Researcher: The target is the NadR/Ttd14 AAA domain-containing protein from Bacteroidota.
Target sequence: MTLQQPWHSDTFFVITGGPGAGKTTLLNALARQHYRCIPEAAREIIQEQLQSGGTALPWKDTALYTRLMLERSVNSYIETFNSHPGNEPVFFDRGIPDTLCYAQLINLGISEAMDLNARQFTYNSKVFLLPPWQEIYQTDTERKQTWEEAVRTYEKMVATYRLYNYQIIEIPKADIETRLAFLLSHIPDLLRK
Starting nanobody, our first template: QVQLQESGGGLVQSGGSLRLSCAASRNDFENGTIGWYRQAPGNQRELVASISDDGSTFYVDSVKGRFTISRDIAENTVYLQMNSLNPEDTAVYYCKGSIDDVMFDLDYWGKGTQVTVSS

Co-folded model of the target and the binder:
């Protein structure tokens, strides 16, 4: 019987952060420079469930939603690994550990399956994390989370990624051109376009 | 993909009324904020009114007392009743759904419906 080896890629870079931190803008800037970006699993799941009338939503069946998020994130990793040319960077809009962070924030805890998958499918050790940024955080009619809740979410993200031995690279609170240059300065010169 | 369908726009004389409808195919409105936005020629798209999942409403000052936002949960539809219309209300009106969760947000827009108020 052949032992299953862990999956790893040093060209897979996670970009993560709480809502309102500018993550979408940064990923769009990377895409405009022709870097491959992998969309977040949560967005796809929520859109699919709303269209189909499914219940795997954060406000309905939260446990099922979380299981689907894990499964989709793992499947996305495997598909990218199998299809990706070896020397090109890929930027993941959140990683598998984000599902574990979510599970902790909603008091489901980290299951054995979550822990196993987070250890089995690993990214480059540098994880780019966008900090909460009060000046751009919108707490008006569109936001349910308070500023204090956004900060707690960020702290849980840091703790979760560190639990799985990633190095957090915090993206500075700056304009998009500066953020993009900062991010690219932290990947190997060979991978830059 | 979630689809929002606006209807109820058209041409109306000053002082008149219109009711805009925003219908979703599924449970878009059960746990999120729904807003009406408008964009007049040469301007940025601006919020007009919104209704949150707890029923709380918000209106910009220029429409308070004239516009009413309401929700029919059973029909997955949000309405904007627009009374005492004036030419400055002329714009394309867009419905926007916003879902905001612990680590996730999702915005989605309708195609827009034209409202034209003649003098």
């Amino acid at each position: 019987m052949t032992l299953q080896q862990p999956w790893h890629s040093d060209t897979f870079f996670v970009i993560t952060g709480g809502p309102g931190a500018g993550k979408t803008t940064l990923l769009n800037a990377l895409a405009r420079q022709h870097y491959r970006c992998i969309p977040e699993a949560a967005r796809e799941i929520i859109q699919e469930q709303l269209q189909s009338g499914g219940t795997a939503l954060p406000w309905k069946d939260t446990a099922l939603y979380t299981r689907l998020m894990l499964e989709r994130s793992v499947n996305s990793y495997i598909e990218t690994f199998n299809s990706h040319p070896g020397n090109e960077p890929v930027f993941f809009d959140r990683g598998i550990p984000d599902t574990l962070c979510y599970a902790q924030l909603i008091n489901l805890g980290i299951s054995e399956a979550m822990d196993l998958n987070a250890r089995q499918f690993t990214y480059n050790s540098k994880v780019f994390l966008l900090p909460p940024w009060q000046e751009i955080y919108q707490t008006d009619t569109e936001r349910k989370q308070t500023w204090e809740e956004a900060v707690r979410t960020y702290e849980k993200m840091v703790a979760t990624y560190r639990l799985y031995n990633y190095q957090i690279i915090e993206i500075p609170k700056a304009d998009i051109e500066t953020r993009l240059a900062f991010l690219l300065s932290h990947i190997p010169d060979l991978l830059r376009k | 993909q979630v689809q929002l369908q606006e209807s109820g726009g058209g041409l109306v004389q000053s002082g008149g009324s219109l009711r805009l409808s925003c219908a979703a195919s599924r449970n878009d409105f059960e746990n999120g904020t729904i807003g009406w936005y408008r964009q007049a020629p040469g301007n940025q798209r601006e919020l007009v009114a919104s209704i949150s999942d707890d029923g709380s409403t918000f209106y910009v000052d220029s429409v308070k007392g004239r516009f009413t936002i309401s929700r029919d949960i059973a029909e997955n539809t949000v309405y904007l009743q627009m009374n005492s219309l004036n030419p400055e209300d002329t714009a394309v009106y867009y419905c926007k759904g916003s879902i905001d969760d612990v680590m996730f947000d999702l915005d989605y827009w309708g195609k827009g419906t034209q409202v034209t108020v003649s003098s």
All the structures and binding outcomes we discuss are computed predictions, not laboratory results. What happens with N27V + F58N + D101H, one substitution in each CDR?

Modeller: Predicted affinity is essentially unchanged, so the template stays. Numbering here simply counts along each chain. Binder residue N27 only grazes the target's L50 and K60, and V27 grazes L50 alone. F58 has no steady contact, whereas N58 hydrogen-bonds to the target's T141. D101 packs against the target's P58; H101 keeps that and adds Y102, perhaps because its aromatic ring is larger. Nearby, the binder's F104 loses its contact with E40.

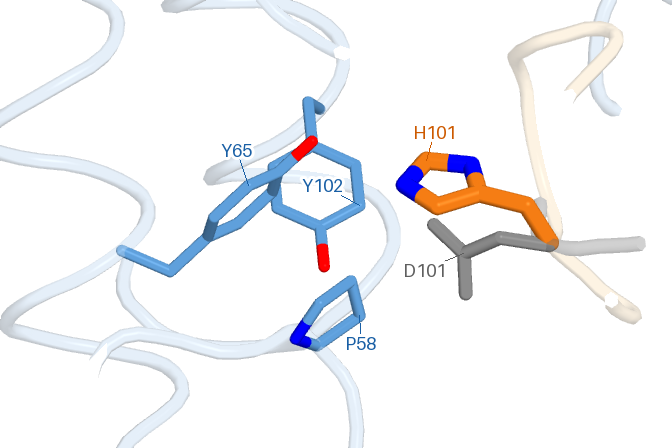
Close-up of D101H with the target's P58, Y65 and Y102 in blue, the old side chain in gray and the new one in orange. Dashes in these pictures mark polar contacts in a single prediction; a bond that most other predictions lack is treated as absent in the text.

Researcher: And D101V + F104Y, both in CDR3?

Modeller: This mutant also comes out level with the template, which is kept. V101 still rests on the target's P58 and gains a backbone hydrogen bond to Q145. F104 sits against E40, A42, R43 and I46. Y104 holds on to E40 and A42 but trades the other two for M69, R94 and Y102. The binder's V2 loses L50, and M103 loses M157. Contacts won and lost may roughly cancel.

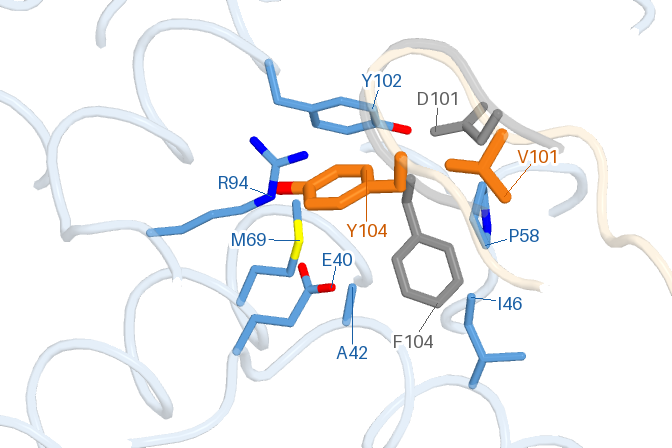
Close-up of F104Y and D101V, with target residues including E40, A42, I46, P58 and Y102.

Researcher: Next, V102I + L106G, again in CDR3.

Modeller: It underperforms the template in silico and is set aside. In the template, V102 packs on the target's L105 and makes a backbone hydrogen bond to Q145, while L106 covers R43. The mutant's placement is too uncertain to read new contacts from. Glycine has no side chain to replace leucine's packing, which may contribute, but V102I could matter too.

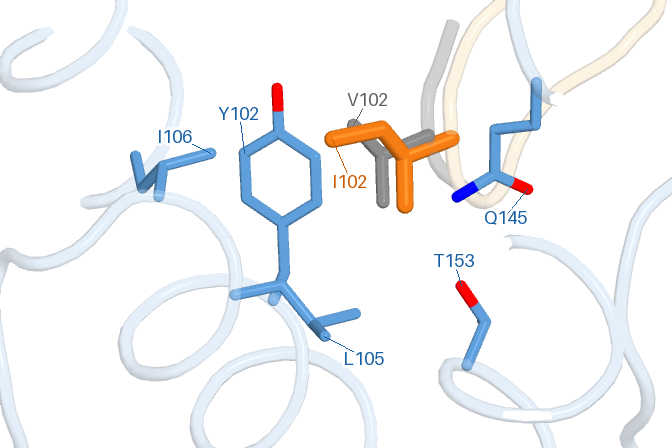
Close-up of V102I, with the target's Y102, L105, I106, Q145 and T153.

Researcher: How does S98T + D105T + L106F fare?

Modeller: There is no real predicted change, and the template stands. Residue 98 merely brushes the target's E142 either way. D105 packs on P19 and forms a salt bridge with R143; uncharged T105 leaves only light touches there. F106 keeps L106's contact with R43 and adds I46. The larger phenylalanine may make up for the lost charge pairing.

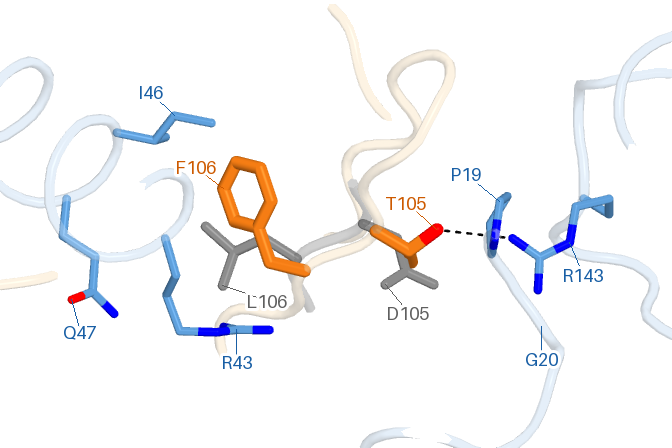
Close-up of L106F and D105T, with the target's P19, R43, I46, Q47 and R143.

Researcher: What about N27H + S50T + M103F, spread over the three CDRs?

Modeller: The mutant is predicted to bind more weakly, so nothing is carried forward. N27 and S50 contribute little in the template, but M103 is busy: it has a backbone hydrogen bond to the target's R94 and packs among R94, D98, C101, Y102, L105 and M157. No reliable arrangement emerges for the mutant. Rigid phenylalanine may fit that crowded spot less easily than flexible methionine, though the three substitutions are not separated.

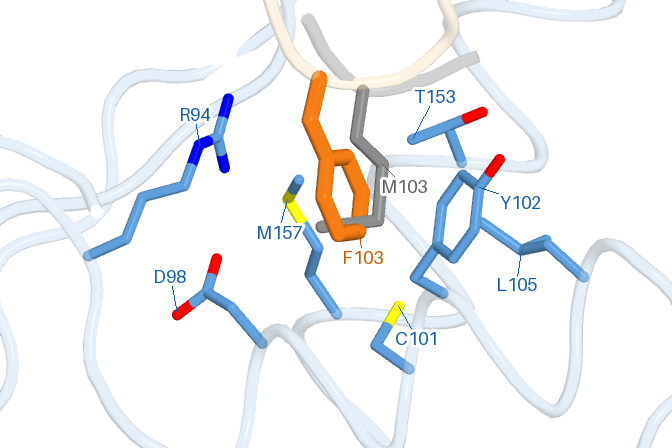
Close-up of M103F, with target residues including R94, D98, Y102, L105 and M157.

Researcher: Then N31H in CDR1, with D100E + F104V in CDR3?

Modeller: This one outperforms the template in silico, and all three substitutions are carried forward. H31 stays on the target's W59 but gives up N31's hydrogen bond to K144. E100 preserves D100's salt bridge with R143 and its hydrogen bond to the backbone of K144, and now packs on both residues. V104 keeps A42, R43 and I46 while dropping E40. The binder's D105 also gains a backbone hydrogen bond to R43. Glutamate's extra length, with the same charge, may help, but the gain belongs to the set.

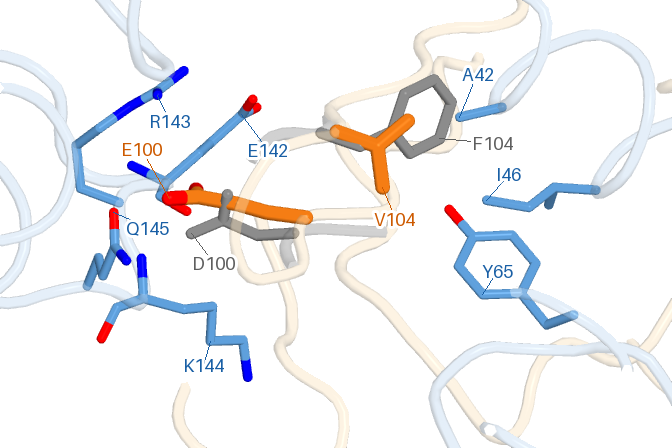
Close-up of F104V and D100E, with target residues including A42, I46, R143, K144 and Q145.

Researcher: Building on that, S98R + M103L + L106I?

Modeller: Another predicted gain, and these three join the template as well. S98 barely meets the target, whereas R98 forms a salt bridge with D140, despite sitting near like-charged R143. L103 keeps the backbone hydrogen bond to R94 but packs only on R94 and Y102. I106 exchanges L106's contact with Q47 for R43 and I46. The new pairing of opposite charges is a plausible contributor, though no mutant isolates it.

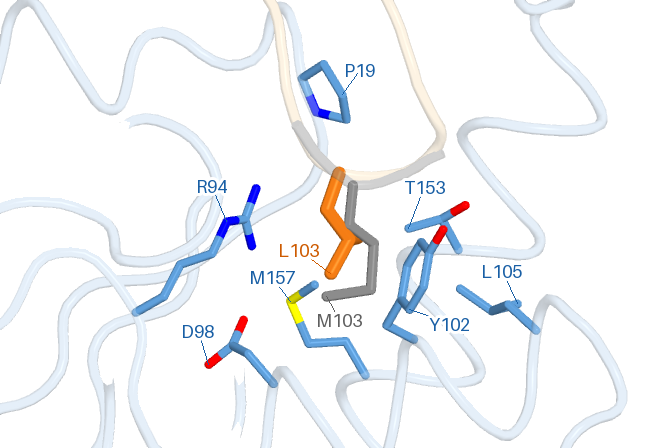
Close-up of M103L, with target residues including R94, D98, Y102, L105 and M157.

Researcher: Now D101Y + V102P, neighbours in CDR3.

Modeller: Predicted affinity decreases, and the template is unchanged. D101 packs on the target's P58 and hydrogen-bonds to Y102; Y101 covers P58 and W59 but loses that bond. P102 still packs on Y102 and L105, without V102's backbone hydrogen bond to Q145. The binder's L103 and D105 lose backbone hydrogen bonds too, to R94 and R43. Bulky tyrosine may be disturbing its neighbours.

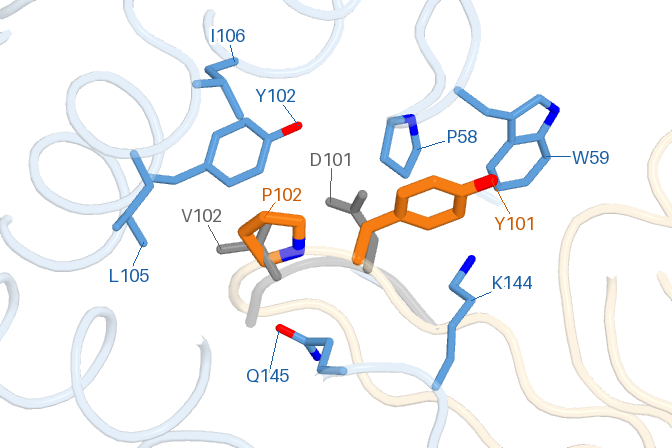
Close-up of V102P and D101Y, with target residues including P58, W59, Y102, L105 and Q145.

Researcher: If V102 stays, how about I99L + D101Y + D105V?

Modeller: The template still does better; this mutant is a predicted loss. L99 packs on the target's W59 as I99 does. Y101 retains P58 but not the hydrogen bond to Y102. V105 packs on P19, while D105's salt bridge with R143 and backbone hydrogen bond to R43 disappear. Valine carries no charge to pair with R143, which may be part of the problem.

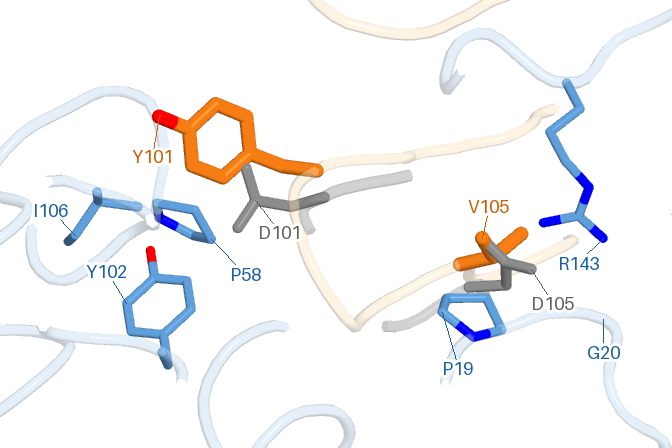
Close-up of D105V and D101Y, with target residues including P19, P58, Y102 and R143.

Researcher: And three adjacent substitutions, V104S + D105A + I106N?

Modeller: It is predicted to bind more weakly, and the template holds. S104 swaps V104's packing on the target's R43 for a hydrogen bond to E40. A105 only skims R43, losing the salt bridge with R143. N106 stays on R43 and hydrogen-bonds to its backbone, but abandons I46. Smaller or more polar side chains may simply give up too much packing and charge here.

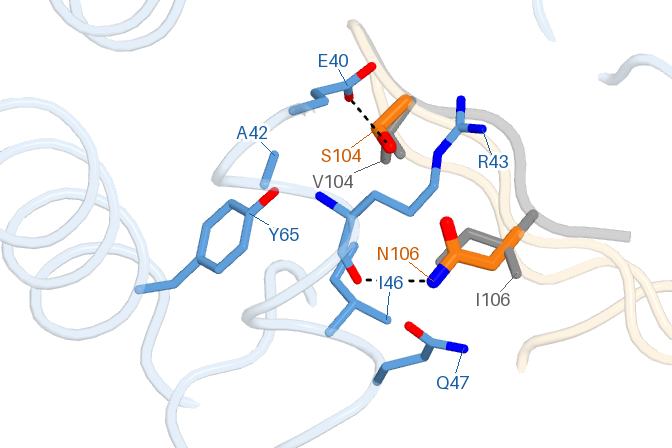
Close-up of V104S and I106N, with target residues including E40, A42, R43, I46 and Q47.

Researcher: What does R98Q + E100L + I106Q do?

Modeller: The predicted loss is large, and none of it is kept. In the template, R98 pairs with the target's D140, E100 packs on R143 and K144 and hydrogen-bonds to the backbone of K144 and Q145, and I106 packs on R43 and I46. The mutant's pose is not dependable enough to show what replaces them. Removing the charges at 98 and 100 is a likely cost, but its share is unknown.

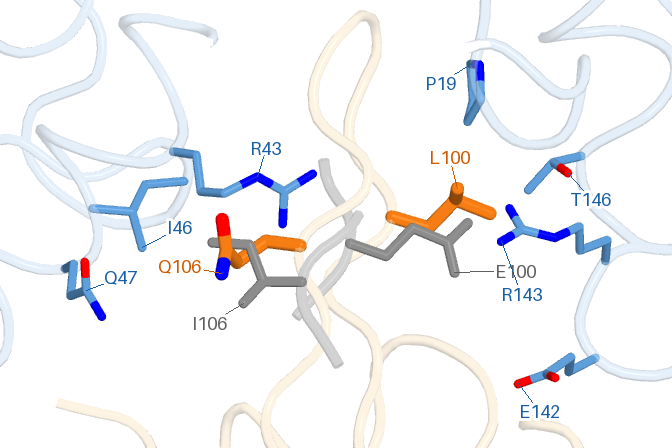
Close-up of E100L and I106Q, with target residues including R43, I46, Q47, E142 and R143.

Researcher: D53W in CDR2, together with R98I + V104I?

Modeller: It falls far below the template in predicted affinity and is dropped. W53 packs on the target's K144 but cannot keep D53's salt bridge with it. I98 finds no steady contact, so the pairing with D140 goes as well. I104 leaves R43 for I46, P58 and Y65, and the whole pose shifts. Losing two charge pairs may outweigh the added greasy contact.

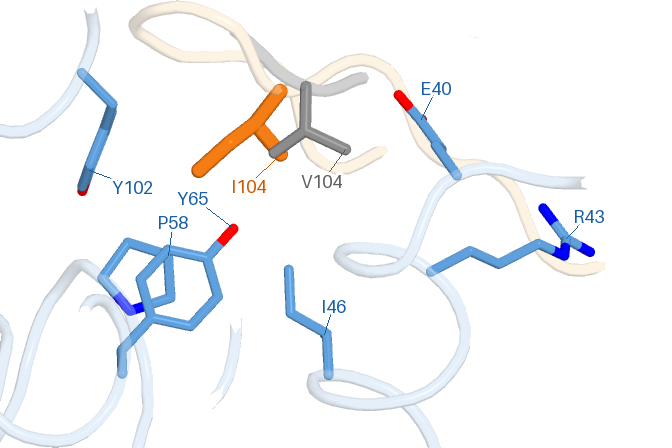
Close-up of V104I, with target residues including R43, I46, P58, Y65 and Y102.

Researcher: Suppose D105 is left alone and only I99L + D101Y go in.

Modeller: The mutant underperforms in silico, leaving the template in place. L99 slips from the target's W59 to faint touches on I46 and L50. Y101 packs on P58 and W59, again without the hydrogen bond to Y102, and the binder's D105 loses its backbone bond to R43. Tyrosine's bulk may again be unsettling the loop, although I99L could share the blame.

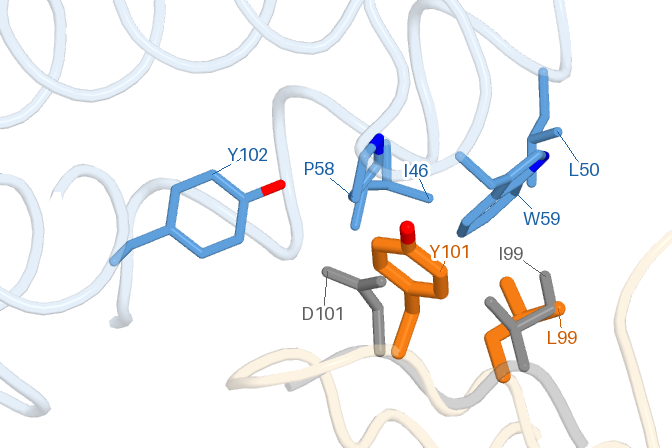
Close-up of D101Y and I99L, with the target's I46, L50, P58, W59 and Y102.

Researcher: And D101Y with I34M, in CDR1, instead?

Modeller: Predicted affinity drops here too; the template remains. Position 34 has no steady target contact before or after. Y101 spans the target's P58 and W59 but misses Y102's hydrogen bond, while the binder's V102 loses its backbone bond to Q145 and D28 loses L50. The same crowding by tyrosine would fit.

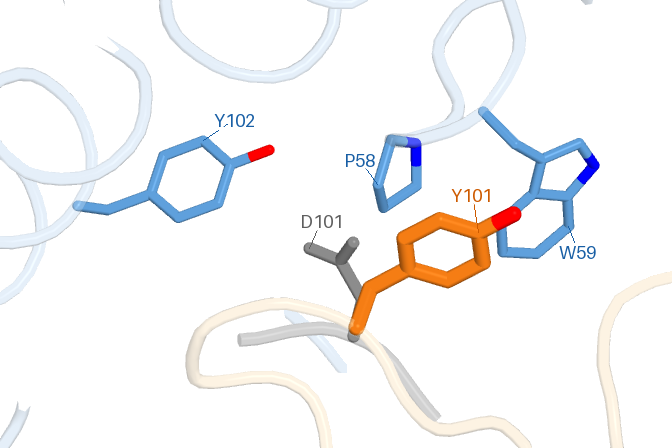
Close-up of D101Y, with the target's P58, W59 and Y102.

Researcher: How about D28I in CDR1 + V102P in CDR3?

Modeller: This mutant is predicted to bind more tightly, and both substitutions enter the template. On paper, much is lost: I28 lacks D28's packing on the target's L50, and P102 keeps Y102 but not L105 or the backbone hydrogen bond to Q145. In return, the binder's N27 now packs on L50 and W59 and hydrogen-bonds to W59. That may compensate, but the contacts do not fully explain the gain.

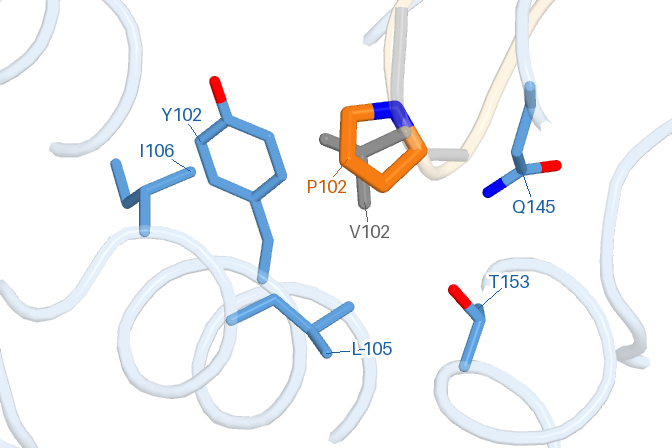
Close-up of V102P, with target residues including Y102, L105, Q145 and T153.

Researcher: So which design is best overall?

Modeller: The template as it now stands, with D28I + N31H + S98R + D100E + V102P + M103L + F104V + L106I. It is predicted to bind far more tightly than the start, with moderate confidence in its interface.
Best design: QVQLQESGGGLVQSGGSLRLSCAASRNIFEHGTIGWYRQAPGNQRELVASISDDGSTFYVDSVKGRFTISRDIAENTVYLQMNSLNPEDTAVYYCKGRIEDPLVDIDYWGKGTQVTVSS

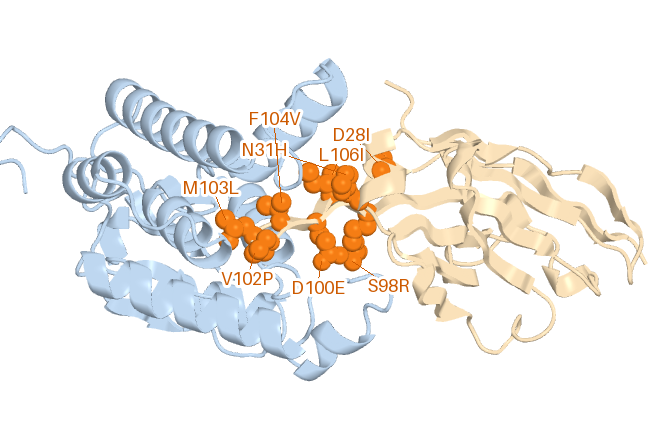
The whole final complex, target in pale blue and binder in pale orange, with side chains that differ from the start as orange spheres.

Researcher: What does this target want from a binder?

Modeller: The predictions favor matched charges around a greasy centre. Acids suit the target's basic patch: D53 faces K144, E100 lies along R143 and K144, and D105 pairs with R143. Bases suit its acids: K96 meets E142 and R98 meets D140. Both mutants that strip the charge from R98 lose heavily, though always alongside other changes. D105 is less clear-cut, since D105T sits in a mutant that breaks even.

For packing, N27, H31 and I99 gather at W59, L103 lies on R94 and Y102, and I106 covers R43, I46 and Q47. At 106, glycine, asparagine and glutamine appear only in losing mutants, so a greasy side chain looks safer. At 103, leucine appears in a gain and phenylalanine in a loss.

Avoid tyrosine at 101: every mutant carrying it loses, whatever its partners, though it is never tested alone. Histidine and valine there come out level in the starting background. Position 102 depends on context, as V102P appears in both a loss and a gain.